Editing an antibody Fv against a Methanococcoides DUF1801 protein

The target is a DUF1801 domain-containing protein from Methanococcoides, or possibly one domain of it: MEDEKQNIFNGLRFILSSYVPPLSVKIDESRRYDIYGTKPVQIGRTKKKDMFFAFIIIQKYHVGFYFSPIYTHKDRFDDATEELLHLLKGKSCFHIKRFNAAVFEDIRQLMDKGIKIYEEEGWV

The starting antibody has these heavy-chain and light-chain variable domains: VH: QVQLVQSGAEVKKPGASVKVSCKASGYTFTLYEDSWVRQAPGQGLEWMGVIITGFKARYAQKLQGRVTMTTDTSTSTAYMELRSLRSDDTAVYYCARLDPSGKVVWGQGTTVTVSS VL: DIQMTQSPSSLSASVGDRVTITCRASEDIYSVLSWYQQKPGKAPKLLIYAASKLQTGVPSRFSGSGSGTDFTLTISSLQPEDFATYYCQQISSYRTFGQGTKLEIK

Predicted structure:
């Protein structure tokens, strides 16, 4: 259980880290990994130093993959597979319970699309 | 226990290229990260780049354009090629691997000497 | 690339001394910093990750602190096997080493 969650986490960390750069890492720990955009952001009247992109975290029963682009630009993700969407709990968190190459490839495709969205917005 | 074995020492002339290999035997992971780090005689560690299997390599800006890193998952072997060698490329070249087990393993180092 | 500057470049100390080595990043790296130990002819060994977290198997006399741009490695009571060169490395963007700090017997 914990060993498999650690293997899932480490695999996801490899995938996320392949997008650094243009993203930057704010947390890199054995159970949590956070990546952000690198450019200042204006959303309405709110200014931010940078925009959250994704993080992964080991939780009691799964590994959570929190992915901001599916929340901020949800219409861009209408082509997500039924299997991938089954993992999505709430607005932006995927619950991953098995070390699974097909799920990792789906997450890679999410990351590719997410980085393109952030580039278009000027957030990286 | 997994060990990374690097190719042997090389002596090169300025302007040539060198390709260092880094291999793990009996290795079953196909998703892993290989970093390359060099150390000139009497000097500190210099990060050269990183490659994650299935992704494009990332290089230190100083070396961009002169270095190519690749991986062959069928043999669990990473390669680093440095071109247009100069005397200040004389160094020990290390590979280091991180895999989903969370372990980091370093190779033994490969001495590359660039002299006319 | 983010530049990492270590201080001092070299240090002489005696067994039992408390030793402090610092590392400064050219820009905010949060806590995304590691400390390595290297002995002559050997590959580097990870001591501290995430600025302050001790790697498994590393003696508790080693500790790390700091965030943002300023970081410290402390050895609370120096042992004979601690004479080595120490490096910080940031991994927030690319992966940049400091220039190293050589710790020698006084």
């Amino acid at each position: 259980m914990e060993d498999e969650k650690q293997n899932i986490f480490n695999g996801l960390r490899f995938i996320l880290s392949s997008y650094v750069p243009p993203l930057s890492v704010k947390i890199d720990e054995s159970r949590r990994y956070d990546i952000y955009g690198t450019k200042p952001v204006q959303i309405g009247r709110t200014k931010k130093k940078d925009m959250f992109f994704a993080f992964i975290i080991i939780q009691k029963y799964h590994v959570g993959f929190y992915f901001s682009p599916i929340y901020t630009h949800k219409d861009r993700f209408d082509d997500a597979t039924e299997e991938l969407l089954h993992l999505l709990k709430g607005k932006s968190c995927f619950h991953i319970k098995r070390f699974n190459a097909a799920v990792f490839e789906d997450i890679r495709q999410l990351m590719d699309k997410g980085i393109k969205i952030y580039e278009e917005e000027g957030w990286v | 226990q997994v060990q990374l074995v690097q190719s042997g020492a090389e002596v090169k002339k300025p302007g040539a290229s060198v390709k260092v290999s880094c291999k793990a035997s009996g290795y079953t992971f196909t998703l892993y990260e290989d970093s390359w780090v060099r150390q000139a005689p009497g000097q500190g560690l210099e990060w050269m780049g990183v490659i994650i299997t299935g992704f494009k390599a990332r290089y230190a800006q100083k070396l961009q354009g002169r270095v190519t890193m690749t991986t062959d998952t069928s043999t669990s072997t990473a390669y680093m090629e440095l071109r247009s060698l100069r005397s200040d490329d004389t160094a020990v070249y290390y590979c280091a691997r991180l895999d989903p087990s969370g372990k980091v393993v370093w190779g033994q180092g490969t001495t590359v000497t660039v002299s006319s | 690339d983010i530049q990492m500057t270590q201080s001092p470049s070299s240090l002489s100390a005696s067994v039992g001394d408390r030793v402090t080595i610092t590392c400064r990043a050219s820009e905010d790296i949060y806590s995304v910093l590691s400390w390595y130990q290297q002995k002559p002819g050997k590959a580097p060994k990870l001591l501290i990750y995430a600025a302050s977290k001790l790697q498994t198997g590393v003696p508790s006399r080693f500790s790390g602190s700091g965030s943002g741009t300023d970081f410290t490695l402390t050895i609370s009571s120096l042992q004979p096997e601690d004479f080595a060169t120490y490096y910080c490395q940031q991994i927030s963007s690319y992966r940049t080493f400091g220039q190293g700090t050589k710790l020698e017997i006084k």

Residues are numbered sequentially along each chain. All structures and binding outcomes described here are computed, not measured.

The site has two main parts. The heavy chain faces a helical surface that includes target Asn10, Arg13, Phe14, Ser17 and Ser18, along with nearby Phe99 and Arg108. The light chain meets target Pro21, a strand containing Val25, Lys26 and Glu29, and Lys49 in a loop. Each mutant is compared with the reference, the best design so far, which at first is the starting antibody.

The first mutant, heavy-chain E33T in CDR-H1, ranks far lower than the reference. Glu33 forms a salt bridge with target Arg13 and rests against target Phe14. Threonine is shorter and uncharged, so it cannot replace that bridge. The mutant has no reliably predicted binding position, which leaves its contacts unknown.

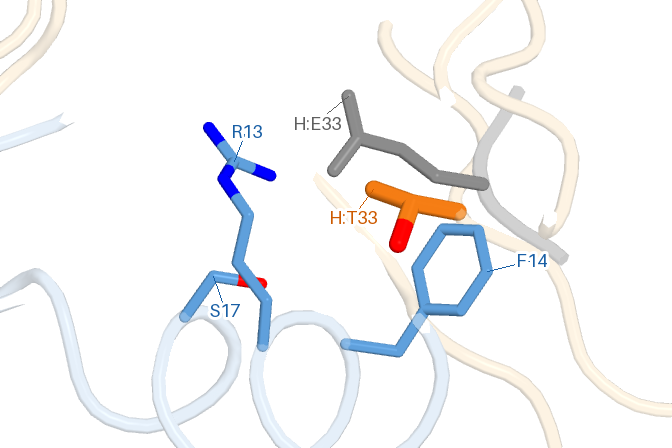
Heavy-chain E33T near target Arg13, Phe14 and Ser17, with the old side chain in gray, the new one in orange and target residues in blue. Here and below, any dashes link polar atoms that lie close in one sampled model; a bond that most other predictions lack is treated as absent in the text.

With heavy-chain Y32H, one position earlier, predicted affinity stays about the same. Tyrosine and histidine both only graze target Phe14, suggesting that this side chain contributes little. Elsewhere, light-chain Lys53 loses its salt bridge with target Glu29 at no apparent cost.

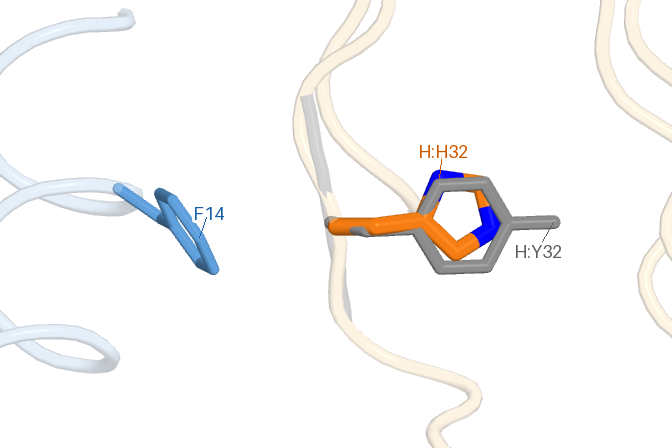
Heavy-chain Y32H beside target Phe14.

Heavy-chain E33F is expected to be a much weaker binder. An aromatic ring could in principle lie against target Phe14, but it cannot supply the negative charge that pairs with target Arg13, and again the complex cannot be modelled with confidence. Since a small polar residue and a large hydrophobic one both fare badly, the carboxylate is probably what matters.

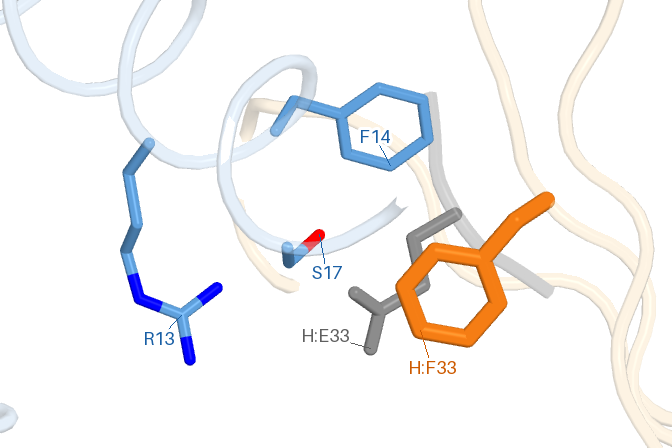
Heavy-chain E33F with target Arg13, Phe14 and Ser17.

In CDR-H2, heavy-chain F55L leaves the modelled interaction about as strong as before. Phe55 lies against target Ile15, Ser18, Tyr19 and Arg108, while the smaller leucine keeps only Ser18 and Arg108. The light-chain Lys53 salt bridge also disappears. A partial hydrophobic cover seems sufficient here, but with no gain, the reference keeps phenylalanine.

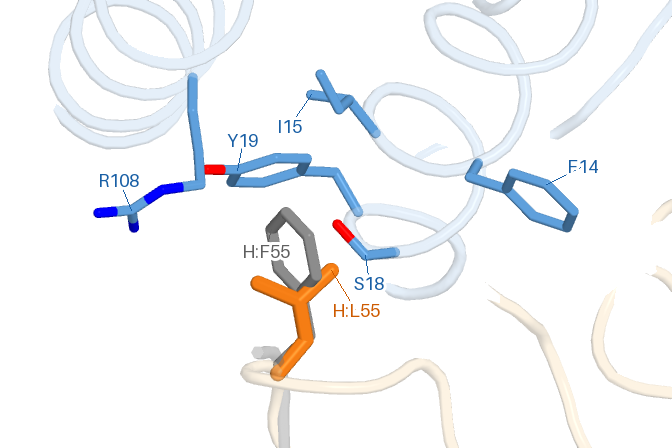
Heavy-chain F55L among target Phe14, Ile15, Ser18, Tyr19 and Arg108.

Predicted affinity falls with heavy-chain D99L in CDR-H3. Asp99 only brushes target Asn10 and Phe14, and leucine makes no consistent contact with the target. So small a change in contacts hardly explains the drop; the aspartate may help shape its own loop.

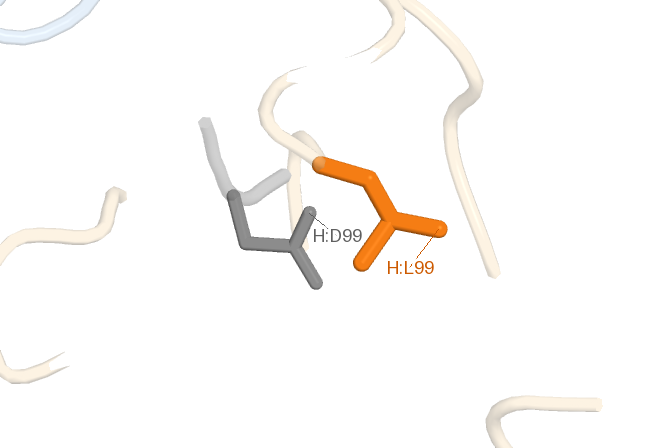
Heavy-chain D99L, with the old binder laid onto the new pose and no target residue close enough to be drawn.

Light-chain Y30W, in CDR-L1, ranks level with the reference. Both rings lie against target Lys26, whose long aliphatic stem suits an aromatic neighbor. The larger ring finds no new partner, and tyrosine stays.

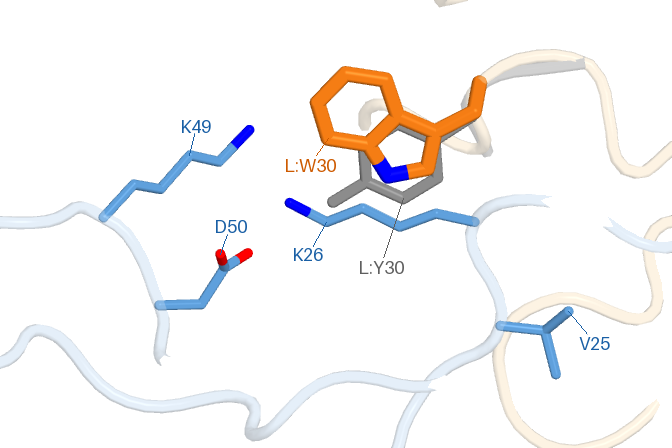
Light-chain Y30W near target Val25, Lys26, Lys49 and Asp50.

Heavy-chain G54Q makes no appreciable difference to predicted affinity. The backbone of Gly54, in CDR-H2, hydrogen-bonds to target Arg108, whereas glutamine holds no lasting target contact. Light-chain Lys53 also stops resting against target Glu29. Neither contact appears essential, and the starting antibody remains the reference.

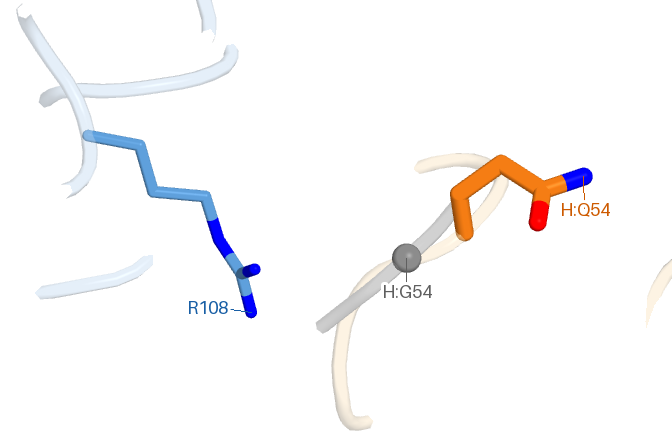
Heavy-chain G54Q next to target Arg108.

The modelled interaction gets stronger with heavy-chain P100L in CDR-H3. Pro100 makes a backbone hydrogen bond to target Asn10 and sits against target Phe14 and Phe99. Leucine keeps these contacts and also nestles against Asn10, so its longer, flexible side chain probably fits this largely hydrophobic patch better. The gain comes even though heavy-chain Leu31 loses touch with target Phe104 and light-chain Lys53 loses its salt bridge. This mutant becomes the reference.

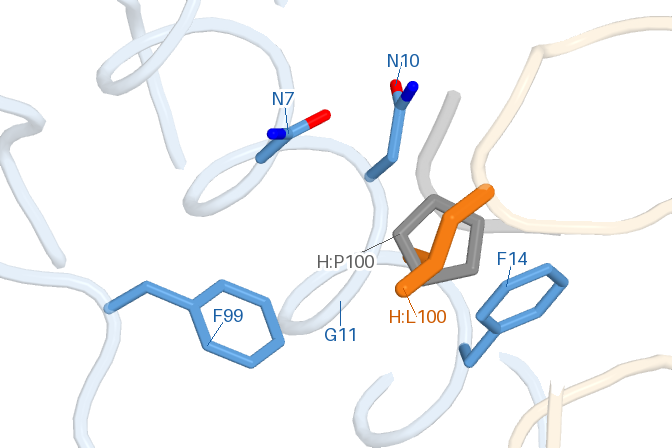
Heavy-chain P100L among target Asn7, Asn10, Gly11, Phe14 and Phe99.

At the same position, heavy-chain L100F ranks lower than the new reference. Phenylalanine retains the contacts of leucine and extends to target Asn7, so lost contacts are not the explanation. The patch may prefer a medium-sized branched side chain to either the compact proline or a bulky flat ring. Leucine stays.

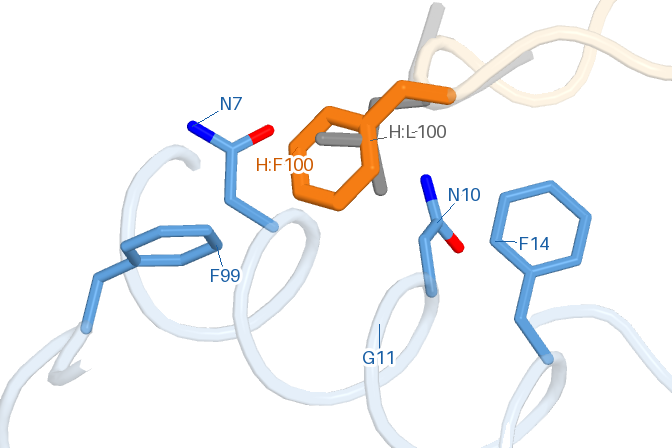
Heavy-chain L100F among target Asn7, Asn10, Gly11, Phe14 and Phe99.

Heavy-chain L98F, also in CDR-H3, is expected to be a weaker binder. Both the old and new side chains touch target Phe14, so the contacts do not account for the result. There may be too little room for a ring at the base of the loop.

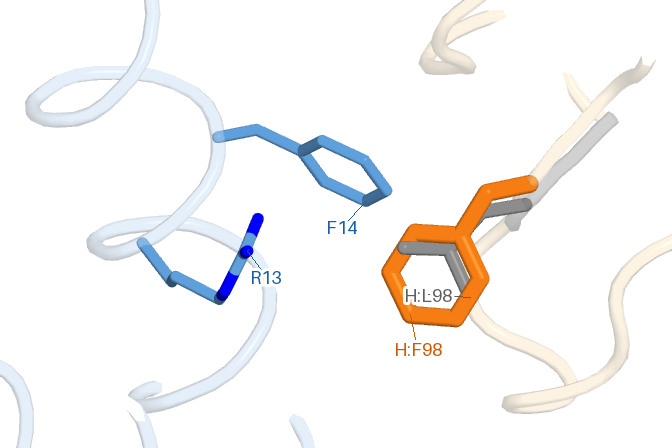
Heavy-chain L98F near target Arg13 and Phe14.

For heavy-chain Y32R, predicted affinity holds steady. Arginine skims target Phe14 just as tyrosine and histidine do. That such different side chains perform alike supports a peripheral role for this position, and the edit is not kept.

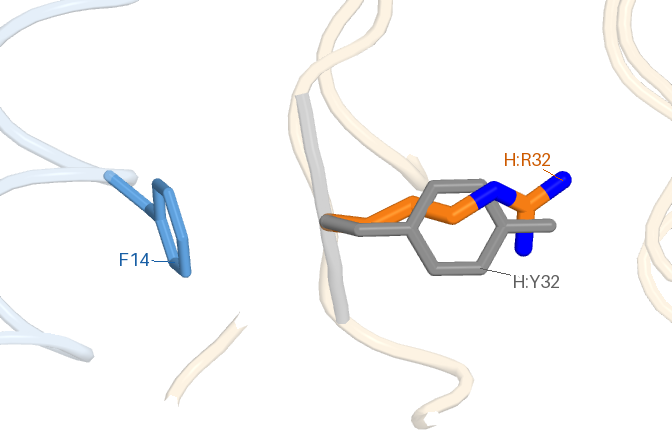
Heavy-chain Y32R beside target Phe14.

Predicted affinity rises with light-chain Y94I in CDR-L3. Like tyrosine, isoleucine rests against target Pro21, a good nonpolar partner. The contacts change on the other chain. Heavy-chain Arg58 gives up its hold on Pro21 and its hydrogen bond to the backbone of target Ser18; it now bonds to the backbones of target Ser17 and Val20 and leans against Ser18, which heavy-chain Ile52 no longer touches. The smaller side chain may help by letting Arg58 settle differently. The reference now carries heavy-chain P100L and light-chain Y94I.

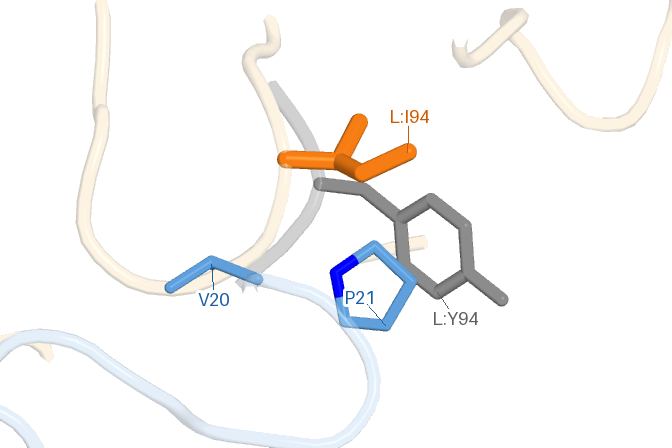
Light-chain Y94I next to target Val20 and Pro21.

Heavy-chain I52N, in CDR-H2, ranks higher than that reference. Ile52 touches only target Phe14. Asparagine keeps that contact, adds one with target Ser18, and hydrogen-bonds to Ser17, Ser18 and the backbone of Phe14. Its amide can both donate and accept hydrogen bonds, which likely suits these polar groups better than a hydrocarbon does. The neighbors adjust as well: heavy-chain Glu33, Leu98 and Leu100 lose contact with Phe14, while heavy-chain Phe55 gains target Phe14 and Tyr19, and heavy-chain Arg58 regains target Pro21. The edit joins the reference.

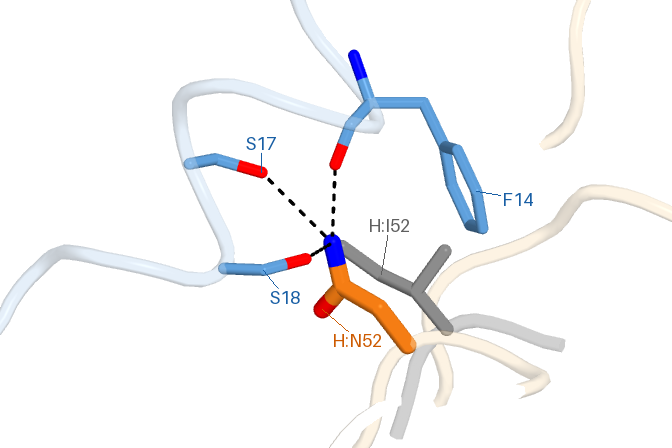
Heavy-chain I52N with target Phe14, Ser17 and Ser18.

With heavy-chain F55D, the modelled interaction gets weaker. Aspartate forms a salt bridge with target Arg108 and a hydrogen bond with target Ser18, but abandons target Phe14, Ile15 and Tyr19. Heavy-chain Asn52 also loses its hydrogen bond to Ser18, heavy-chain Gly54 its bond to Arg108, and heavy-chain Leu100 its contact with target Gly11. Given that leucine is tolerated in the starting background, this position seems to need nonpolar character more than a ring. The new polar contacts may simply displace existing ones, and Phe55 stays.

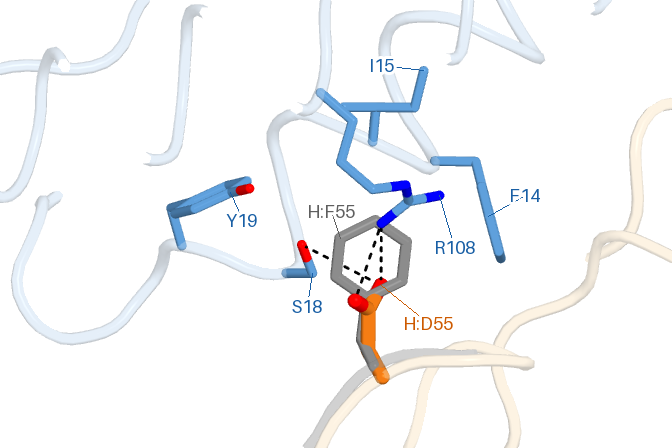
Heavy-chain F55D among target Phe14, Ile15, Ser18, Tyr19 and Arg108.

The best design combines heavy-chain P100L and I52N with light-chain Y94I. It ranks far higher than the starting antibody, and its interface is predicted with confidence.

Its sequences are: VH: QVQLVQSGAEVKKPGASVKVSCKASGYTFTLYEDSWVRQAPGQGLEWMGVINTGFKARYAQKLQGRVTMTTDTSTSTAYMELRSLRSDDTAVYYCARLDLSGKVVWGQGTTVTVSS VL: DIQMTQSPSSLSASVGDRVTITCRASEDIYSVLSWYQQKPGKAPKLLIYAASKLQTGVPSRFSGSGSGTDFTLTISSLQPEDFATYYCQQISSIRTFGQGTKLEIK

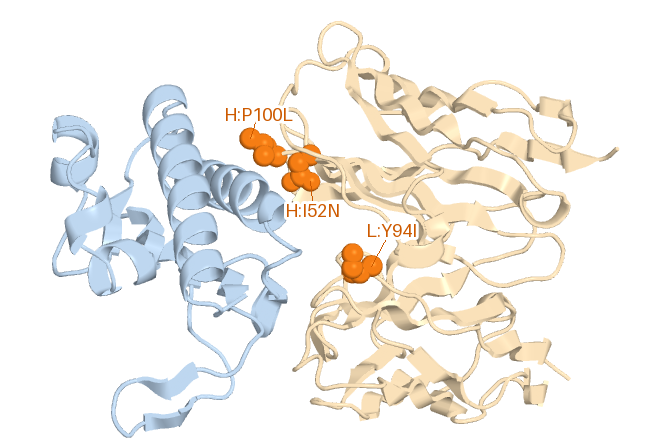
The whole final complex, with the target in pale blue, the binder in pale orange and the side chains that differ from the start as orange spheres.

Against this target, the predictions favor a binder that matches each patch in both chemistry and size. On the heavy chain, that means glutamate at 33 for target Arg13, asparagine at 52 for target Ser17 and Ser18, a hydrophobic residue at 55 near target Ile15 and Tyr19, and leucine at 100 against target Asn10 and Phe99. They also favor isoleucine at light-chain 94 against target Pro21, with heavy-chain Arg58 bonding to the nearby target backbone. Light-chain Asp28 pairs with target Lys49, and light-chain Val32 and Ser92 hold target Val25, although no mutant tests these positions.

Heavy-chain 32 and 54 and light-chain 30 tolerate the substitutions tried but gain nothing from them. The predictions argue most strongly against removing the charge of heavy-chain Glu33. They also disfavor phenylalanine at heavy-chain 98 or 100, leucine in place of heavy-chain Asp99, and aspartate at heavy-chain 55, even though it makes a salt bridge.